# Reading a minibinder's interface with a MarR regulator

The target is a MarR family transcriptional regulator from Sebaldella.

Target sequence: MKLADIIEILSKRFLNYKIHELEKYNAENINVNFFQYIDVIGDMESPTYGELAQKLNLSKPAITAIVNKLIKQNLVYKEQSMTDKRTFYIKLTKNGLKIFNSCRLAHNDLEKYIAEKLTEEEYKQLVHLLCLVIE

Starting binder sequence: SEEEEEQDRVDKRINKLVFAALRELRARGDEDKMYIAYKAAVEARMQLDAGKMTPQEALDYFERVLREALQ

A model of the two together, with the target as the first chain:
């Protein structure tokens, strides 16, 4: 079995956990990508529009449209910089934080799935090797 | 406006269609089709959100792809 096959298997397992969490929001009209957008915004901790556009590899007009949809659904708000009036930070609302926490549950489920298959020492070794790769 | 309300209605239909299809594929245990449908939905949704696809174009795409996955 090649590493590419392992990655695909883990990706499908992670997707199963994500869909489980997404189903909780079916009645709230949350689109499938809001989960991703909120997860990224929460992980970056109050990014600017430019930082978010770069992270998602999207144009600034596209990010503006996405953020406007998130604001309309009360998932984020923008906060003007005190030192640069053209800079806005994107912050999670209380409702946005709930979705962000749900995103983290799917990540935690995948981590638990992996960790339960390994000894503590094997888990530490796996993390170490993966850290060398993502550097 | 009426145009914004129409776009919101189409958007809600797309969201319900996508979640219904993914839920069904997950319940069947068909991880390959679920993965394919999810990736198609995410990509088409990103193009719709970015304004590169109209709401009707996106709905037509989702209906075709998700129907094929559920065969």
């Amino acid at each position: 079995m090649k590493l590419a096959d392992i990655i695909e298997i883990l990706s499908k397992r992670f997707l199963n956990y994500k869909i489980h969490e997404l189903e909780k929001y079916n009645a709230e009209n949350i689109n499938v990508n809001f989960f991703q957008y909120i997860d990224v915004i929460g992980d970056m901790e109050s990014p600017t529009y430019g930082e978010l556009a770069q992270k998602l590899n999207l144009s600034k007009p596209a990010i503006t449209a996405i953020v406007n949809k998130l604001i309309k659904q009360n998932l984020v708000y923008k906060e003007q910089s005190m030192t640069d009036k053209r800079t806005f930070y994107i912050k999670l609302t209380k409702n946005g934080l709930k979705i962000f926490n749900s995103c983290r549950l799917a990540h935690n489920d995948l981590e638990k799935y992996i960790a339960e298959k390994l000894t503590e020492e094997e888990y530490k070794q796996l993390v170490h090797l993966l850290c060398l790769v993502i550097e | 406006s009426e145009e914004e309300e129409e776009q919101d209605r189409v958007d809600k239909r797309i969201n319900k269609l996508v979640f219904a299809a993914l839920r069904e594929l997950r319940a069947r245990g068909d991880e390959d089709k679920m993965y394919i449908a999810y990736k198609a939905a995410v990509e088409a949704r990103m193009q719709l959100d970015a304004g590169k696809m109209t709401p009707q174009e996106a709905l037509d795409y989702f209906e075709r792809v998700l129907r094929e996955a559920l065969q």

No experimental data stand behind the structures or binding outcomes described here; all are computed predictions.

## The two binder helices

Problem: The starting binder is the first baseline, the best design so far. What happens when its Phe19 goes to His, Asp32 to Tyr and Ala50 to Met?

Solution: The variant is predicted to bind much more weakly and is dropped. In the baseline, Phe19 rests against target Leu22, Ile30 and Asn31, Asp32 forms a salt bridge with target Lys12, and Ala50 grazes target Ala62. The variant has no reliable placement on the target, and no single substitution can be blamed.

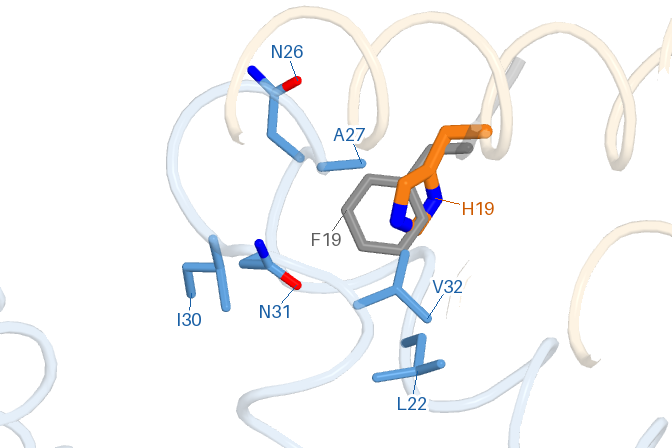
Binder Phe19 to His near target Leu22, Ile30 and Asn31, with the old side chain gray, the new one orange and target residues blue. These views use one predicted model apiece and draw its polar contacts as dashes; the discussion ignores those that don't recur across predictions.

Problem: How does binder Asp49 to Thr, on the second helix, fare alone?

Solution: It is computed to be strongly unfavorable, so Asp stays. Asp49 hydrogen-bonds to target Tyr37, lies against Ile66 and pairs with the positive charge of Lys69. With Thr, no dependable complex emerges. Thr is neutral and branches near the backbone, so it probably cannot reproduce these polar interactions.

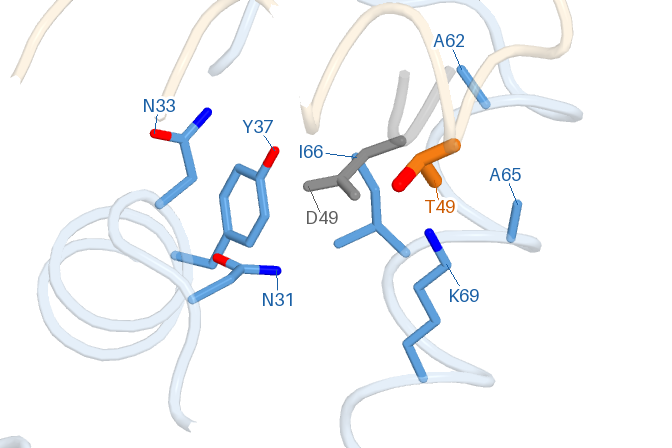
Binder Asp49 to Thr near target Tyr37, Ile66 and Lys69, with the variant laid onto the earlier design's pose.

Problem: What follows from binder Tyr35 to Leu?

Solution: Predicted binding is about the same, and the baseline stands. Tyr35 covers target Ser11, Lys12 and Leu15, while Leu keeps only the latter two. Nearby, binder Tyr38 loses its hydrogen bond to target Lys18, and farther off, binder Asp11 gains a salt bridge with target Lys69. A smaller hydrophobic side chain seems sufficient here.

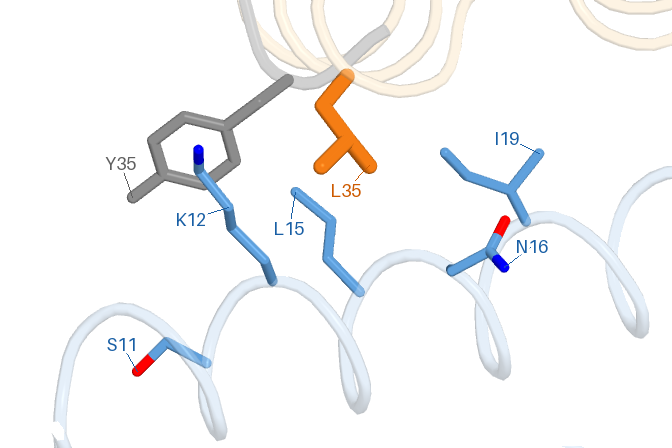
Binder Tyr35 to Leu beside target Ser11, Lys12 and Leu15.

Problem: What about its neighbor, with binder Met34 to Ile?

Solution: This variant is predicted to bind more weakly and is set aside. Met34 lies along target Leu15, Asn16 and Ile19, but the Ile variant cannot be positioned with confidence. Both residues are hydrophobic, so shape is the likely issue: flexible Met can follow a helix surface that shorter, branched Ile may not.

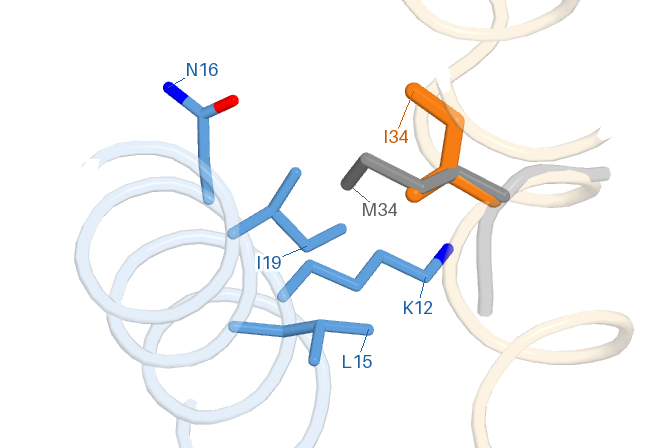
Binder Met34 to Ile beside target Leu15, Asn16 and Ile19.

Problem: What does the same exchange do farther along, as binder Met46 to Ile?

Solution: The computed effect is neutral, and Met is retained. Met46 leans on target Leu58, whereas Ile only brushes Asn33, Tyr37 and Leu58. Meanwhile the binder's first helix picks up contacts, including Val18 with target Val32. Close packing against Leu58 appears dispensable.

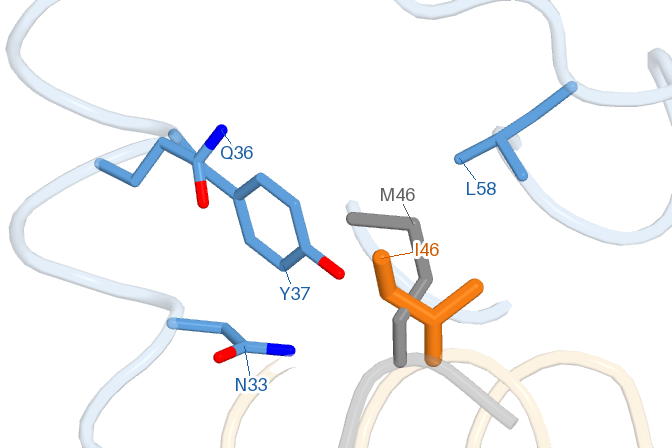
Binder Met46 to Ile near target Asn33, Tyr37 and Leu58.

## Around the target's central loop

Problem: How does binder Asn15 to Asp compare with the baseline?

Solution: The two are predicted to bind about equally, so nothing changes. Asn and Asp have nearly the same shape, and each sits against target Asn31. Binder Lys16 gains contact with target Glu28, while binder Tyr38 loses target Val32. The added charge finds no direct partner.

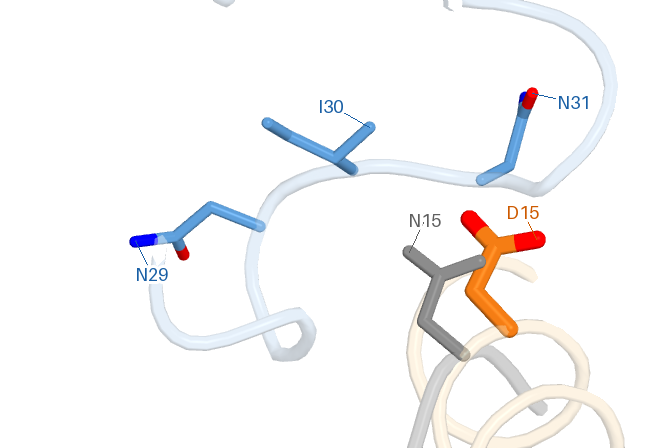
Binder Asn15 to Asp beside target Asn29, Ile30 and Asn31.

Problem: What is the effect of adding one carbon, with binder Val18 to Ile?

Solution: Predicted binding hardly moves, and Val stays. Val18 only skims target Val32, and the longer Ile settles against it. The hydrophobic match is sensible, but the extra contact may be too small to matter.

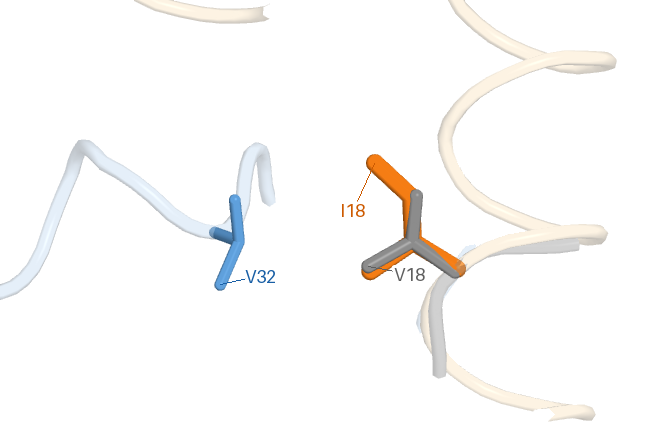
Binder Val18 to Ile beside target Val32.

Problem: What happens when binder Phe19 goes to Trp, Glu31 to Leu and Arg45 to His?

Solution: The variant is predicted to bind much more tightly and becomes the baseline. Where Phe19 met target Leu22, Ile30 and Asn31, the larger Trp spans Ile19, Glu28, Val32 and Phe35. Leu31 rests on target Asn16, which Glu only grazed. His45 keeps target Asn31 and Asn33, gives up Val32, and removes Arg's positive charge from beside target Lys69.

Binder Asp11 now pairs with that lysine, and binder Asn15 hydrogen-bonds to the backbone of target Ile30 and Val32. Broader packing and less repulsion are both plausible causes, but this variant cannot separate them.

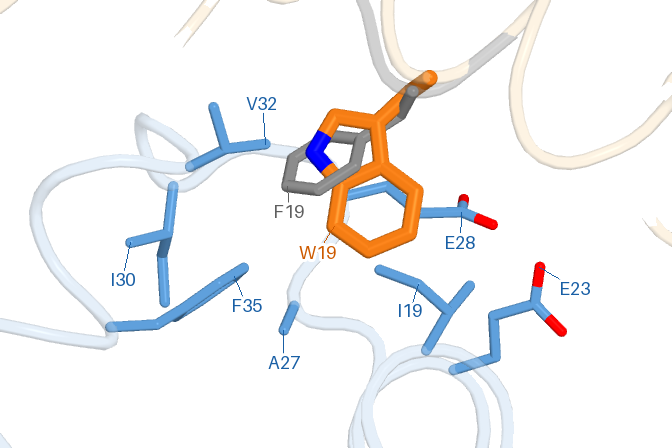
Binder Phe19 to Trp among target Ile19, Glu28, Val32 and Phe35.

Problem: What comes of binder His45 to Gly?

Solution: The substitution is computed to be favorable and is carried forward. His lay against target Asn31 and Asn33, whereas Gly hydrogen-bonds to Asn33 through its backbone. Binder Asp11 and Asn15 form hydrogen bonds with target Asn31, the latter giving up those to Ile30 and Val32. Gly usually destabilizes a helix, but here the missing side chain may let the target come closer.

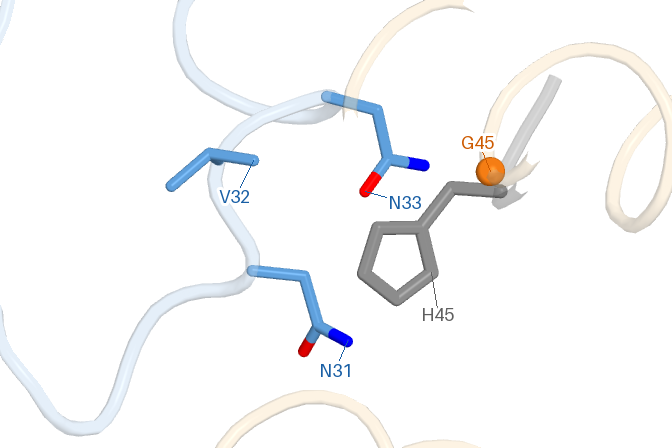
Binder His45 to Gly beside target Asn31, Val32 and Asn33.

## The flanks of the interface

Problem: What if binder Leu31 goes back to Glu?

Solution: No real change in binding is predicted, so Leu remains. In place of Leu's packing on target Asn16, Glu hydrogen-bonds to that residue and forms a salt bridge with target Arg13. Either chemistry seems acceptable, which suggests that Leu31 is not the main source of the earlier gain.

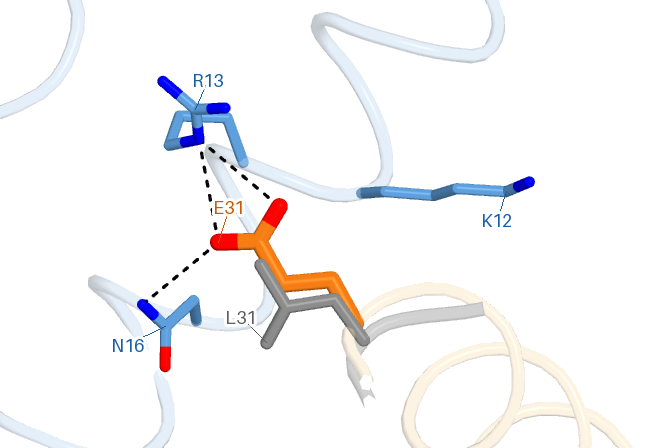
Binder Leu31 to Glu near target Lys12, Arg13 and Asn16.

Problem: How do binder Asp32 to Leu, Asp49 to Glu and Ala50 to Glu fare together?

Solution: Much weaker binding is predicted, and the variant is discarded. Leu32 loses the salt bridge to target Lys12. Glu49 still pairs with target Lys69 but lacks Asp's hydrogen bonds to Asn33 and Tyr37. Glu50 reaches beyond Ala to press on target Leu58 and Ala62 and hydrogen-bond to Ser59. Given the Thr result, position 49 is a reasonable suspect, though it is not isolated here.

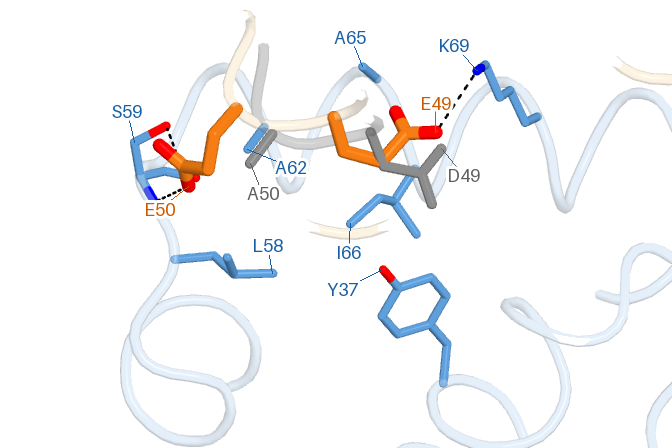
Binder Asp49 to Glu and Ala50 to Glu near target Tyr37, Leu58, Ser59 and Lys69.

Problem: What is the result of binder Arg9 to Glu, Trp19 to Leu and Val42 to Gln?

Solution: The combination is computed to be very unfavorable, and the baseline holds. Position 9 has no lasting target contact either way. Leu19 only skims target Val32, losing Trp's broad packing and its hydrogen bond to the Ile30 backbone. Gln42 exchanges Val's packing on target Val32 and Asn33 for a hydrogen bond to Gln36. Uncovering the Val32 area from two sides may explain the loss.

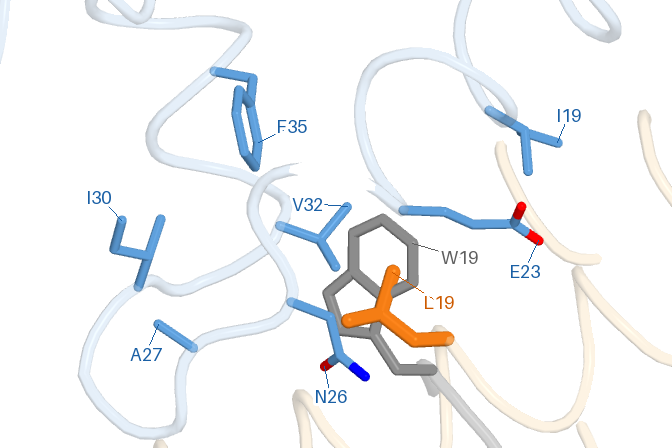
Binder Trp19 to Leu near target Ile19, Ile30, Val32 and Phe35.

Problem: What happens with binder Arg26 to Ser, Leu31 to Ala and Val42 to Gly?

Solution: This variant is predicted to bind more weakly and is not kept. Arg26 lies across target Asn16, Ile19 and His20, hydrogen-bonds to Asn16 and His20, and pairs with Glu23; Ser keeps only the His20 bond. Ala31 no longer reaches target Asn16, and Gly42 scarcely meets target Asn33. All three smaller residues give up contact, so the cost may be shared.

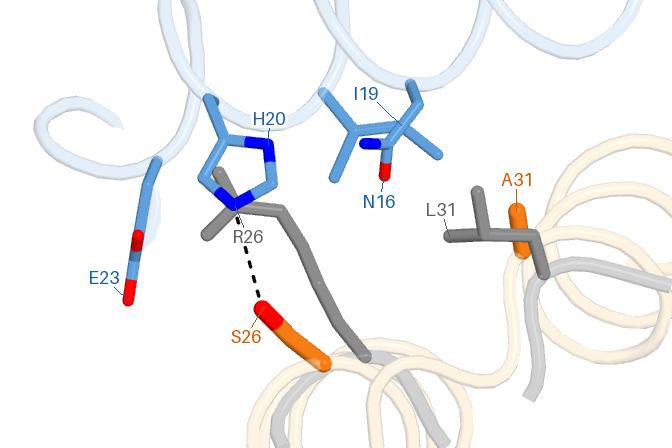
Binder Arg26 to Ser and Leu31 to Ala near target Asn16, Ile19, His20 and Glu23.

## The binder's first helix and its neighbors

Problem: What does binder Trp19 to Gln do alone?

Solution: The variant is predicted to bind about as well as the baseline, which keeps Trp. Of Trp's partners, Gln retains only target Glu28, and binder Met34 also loses target Leu15 and Asn16. The contacts do not explain this tolerance. It does caution against crediting Trp alone for the earlier gain, or blaming its removal alone for the loss in the Leu19 variant.

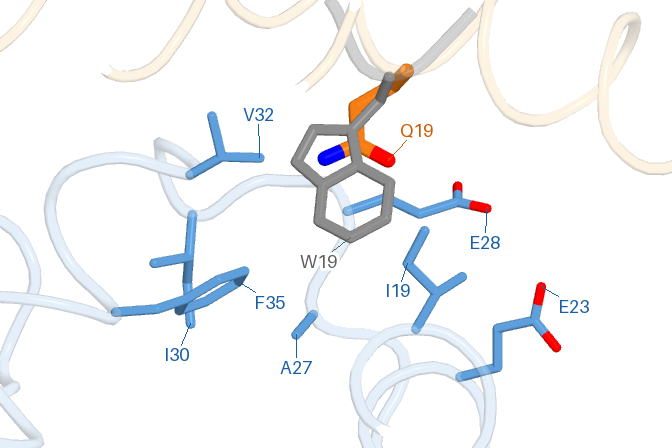
Binder Trp19 to Gln near target Ile19, Glu28, Val32 and Phe35.

Problem: What about binder Gln7 to Ala?

Solution: The computed outcome is essentially unchanged, and Gln is kept. Gln7 touches target Lys69, while Ala makes no steady contact. Binder Asn15 shifts its hydrogen bonding from the target's Asn31 backbone to Ile30 and Val32, and binder Gly45 loses its bond to target Asn33. Gln7 appears to contribute little.

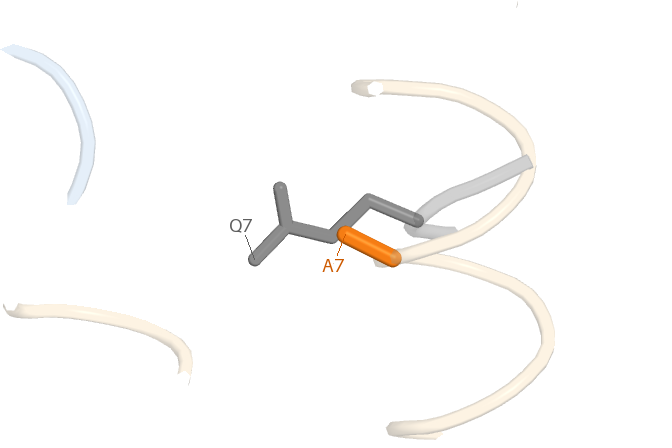
Binder Gln7 to Ala, with the old binder laid onto the new pose and no target residue close enough to draw.

Problem: How do binder Leu22 to Pro, Ala41 to Val and Asp49 to Ser compare with the baseline?

Solution: They are computed to be strongly unfavorable together and are dropped. No trustworthy pose is found. In the baseline, Leu22 and Ala41 lightly touch target Val32, while Asp49 engages target Asn33, Tyr37, Ile66 and Lys69. Pro could disrupt the first helix, Val could crowd its surroundings, and Ser lacks Asp's charge; any of these might be responsible.

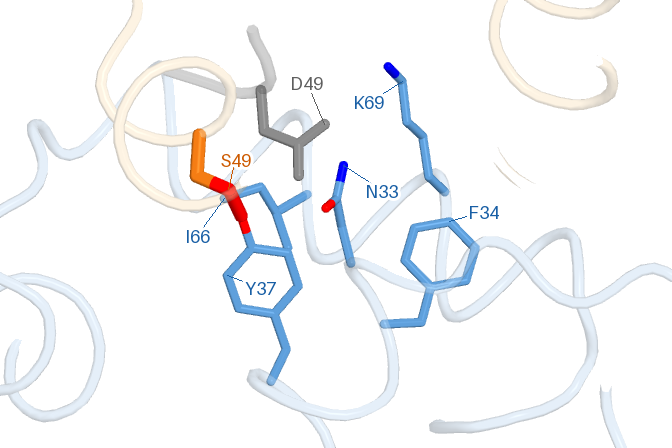
Binder Asp49 to Ser near target Asn33, Tyr37, Ile66 and Lys69.

## Polar contacts across the interface

Problem: What follows from binder Asp32 to Gly?

Solution: The substitution is computed to be neutral, leaving the baseline in place. Asp packs against target Lys12 and forms a salt bridge with it, whereas Gly hardly reaches it. That bridge seems expendable, so its loss probably does not account for the outcomes of the Tyr32 and Leu32 variants.

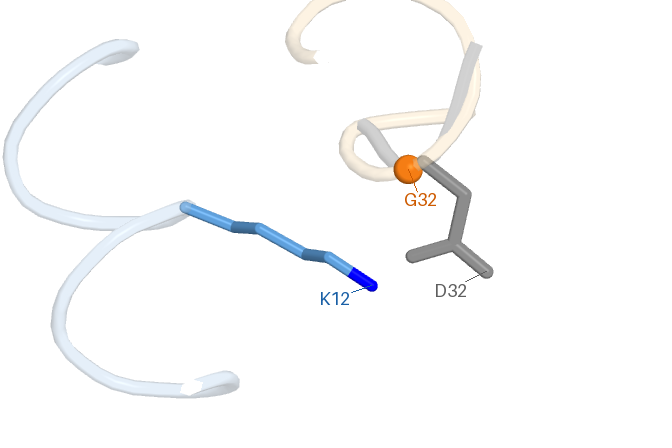
Binder Asp32 to Gly beside target Lys12.

Problem: What happens when binder Arg23 goes to Lys, Asp32 to His and Met46 to Ser?

Solution: Tighter binding is predicted, and this variant becomes the baseline. Lys23 forms a salt bridge with target Glu28, which Arg only grazed. His32 stays against target Lys12, with a hydrogen bond replacing the salt bridge. Met46, which in the previous baseline lay on target Gln36 and Tyr37, gives way to a Ser that hydrogen-bonds to Asn33 and Gln36. A small hydroxyl plausibly suits these amides, although the gain belongs to the three substitutions jointly.

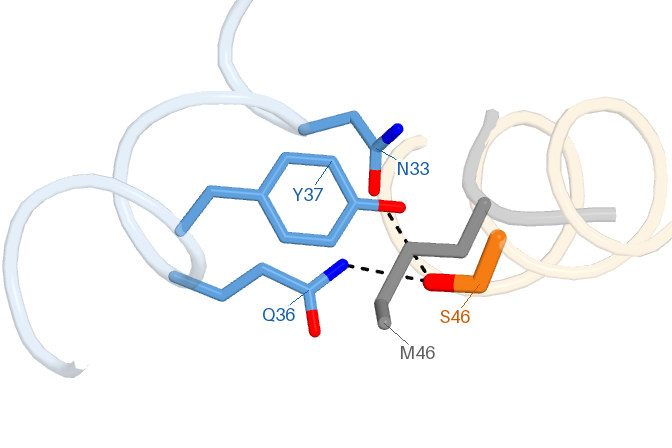
Binder Met46 to Ser beside target Asn33, Gln36 and Tyr37.

## What this target wants

This last variant is the best overall and is predicted to bind much more tightly than the starting binder. It carries Phe19 to Trp, Arg23 to Lys, Glu31 to Leu, Asp32 to His, Arg45 to Gly and Met46 to Ser.

Final binder sequence: SEEEEEQDRVDKRINKLVWAALKELRARGDLHKMYIAYKAAVEAGSQLDAGKMTPQEALDYFERVLREALQ

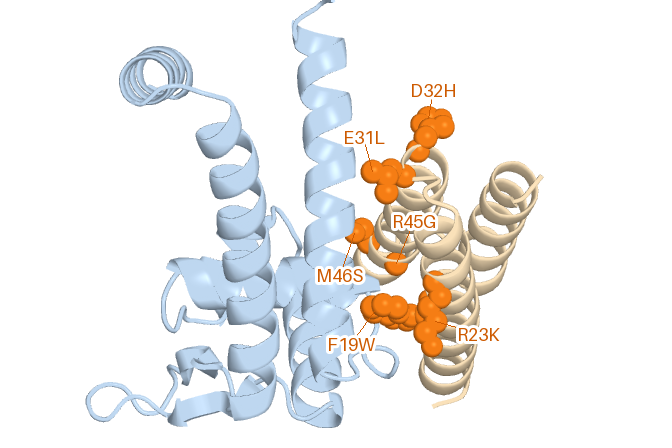
The final complex, with the target pale blue, the binder pale orange and side chains that differ from the start as orange spheres.

The predictions most clearly favor three binder residues, each tested by a single substitution: Asp49 facing target Asn33, Tyr37 and Lys69; flexible Met34 along target Leu15 and Asn16; and Gly45 rather than His beside target Asn33.

The favored design also covers target Leu15, Ile19 and Val32 with Trp19, Tyr35 and Tyr38, although Gln at 19 and Leu at 35 are tolerated. Around that patch, binder Asn15 hydrogen-bonds to the target's loop backbone and Ser46 to its amide side chains, while Lys23 and Arg26 meet target Glu28 and Glu23. Support for these rests on contacts or combined substitutions. Binder positions 7, 18, 31 and 32 each accept some variation.

The predictions argue against Thr at binder position 49 and Ile at 34. Less firmly, they discourage other replacements of Asp49, a positive charge at 45 near target Lys69, Pro within the first helix, and trimming several contacting side chains at once.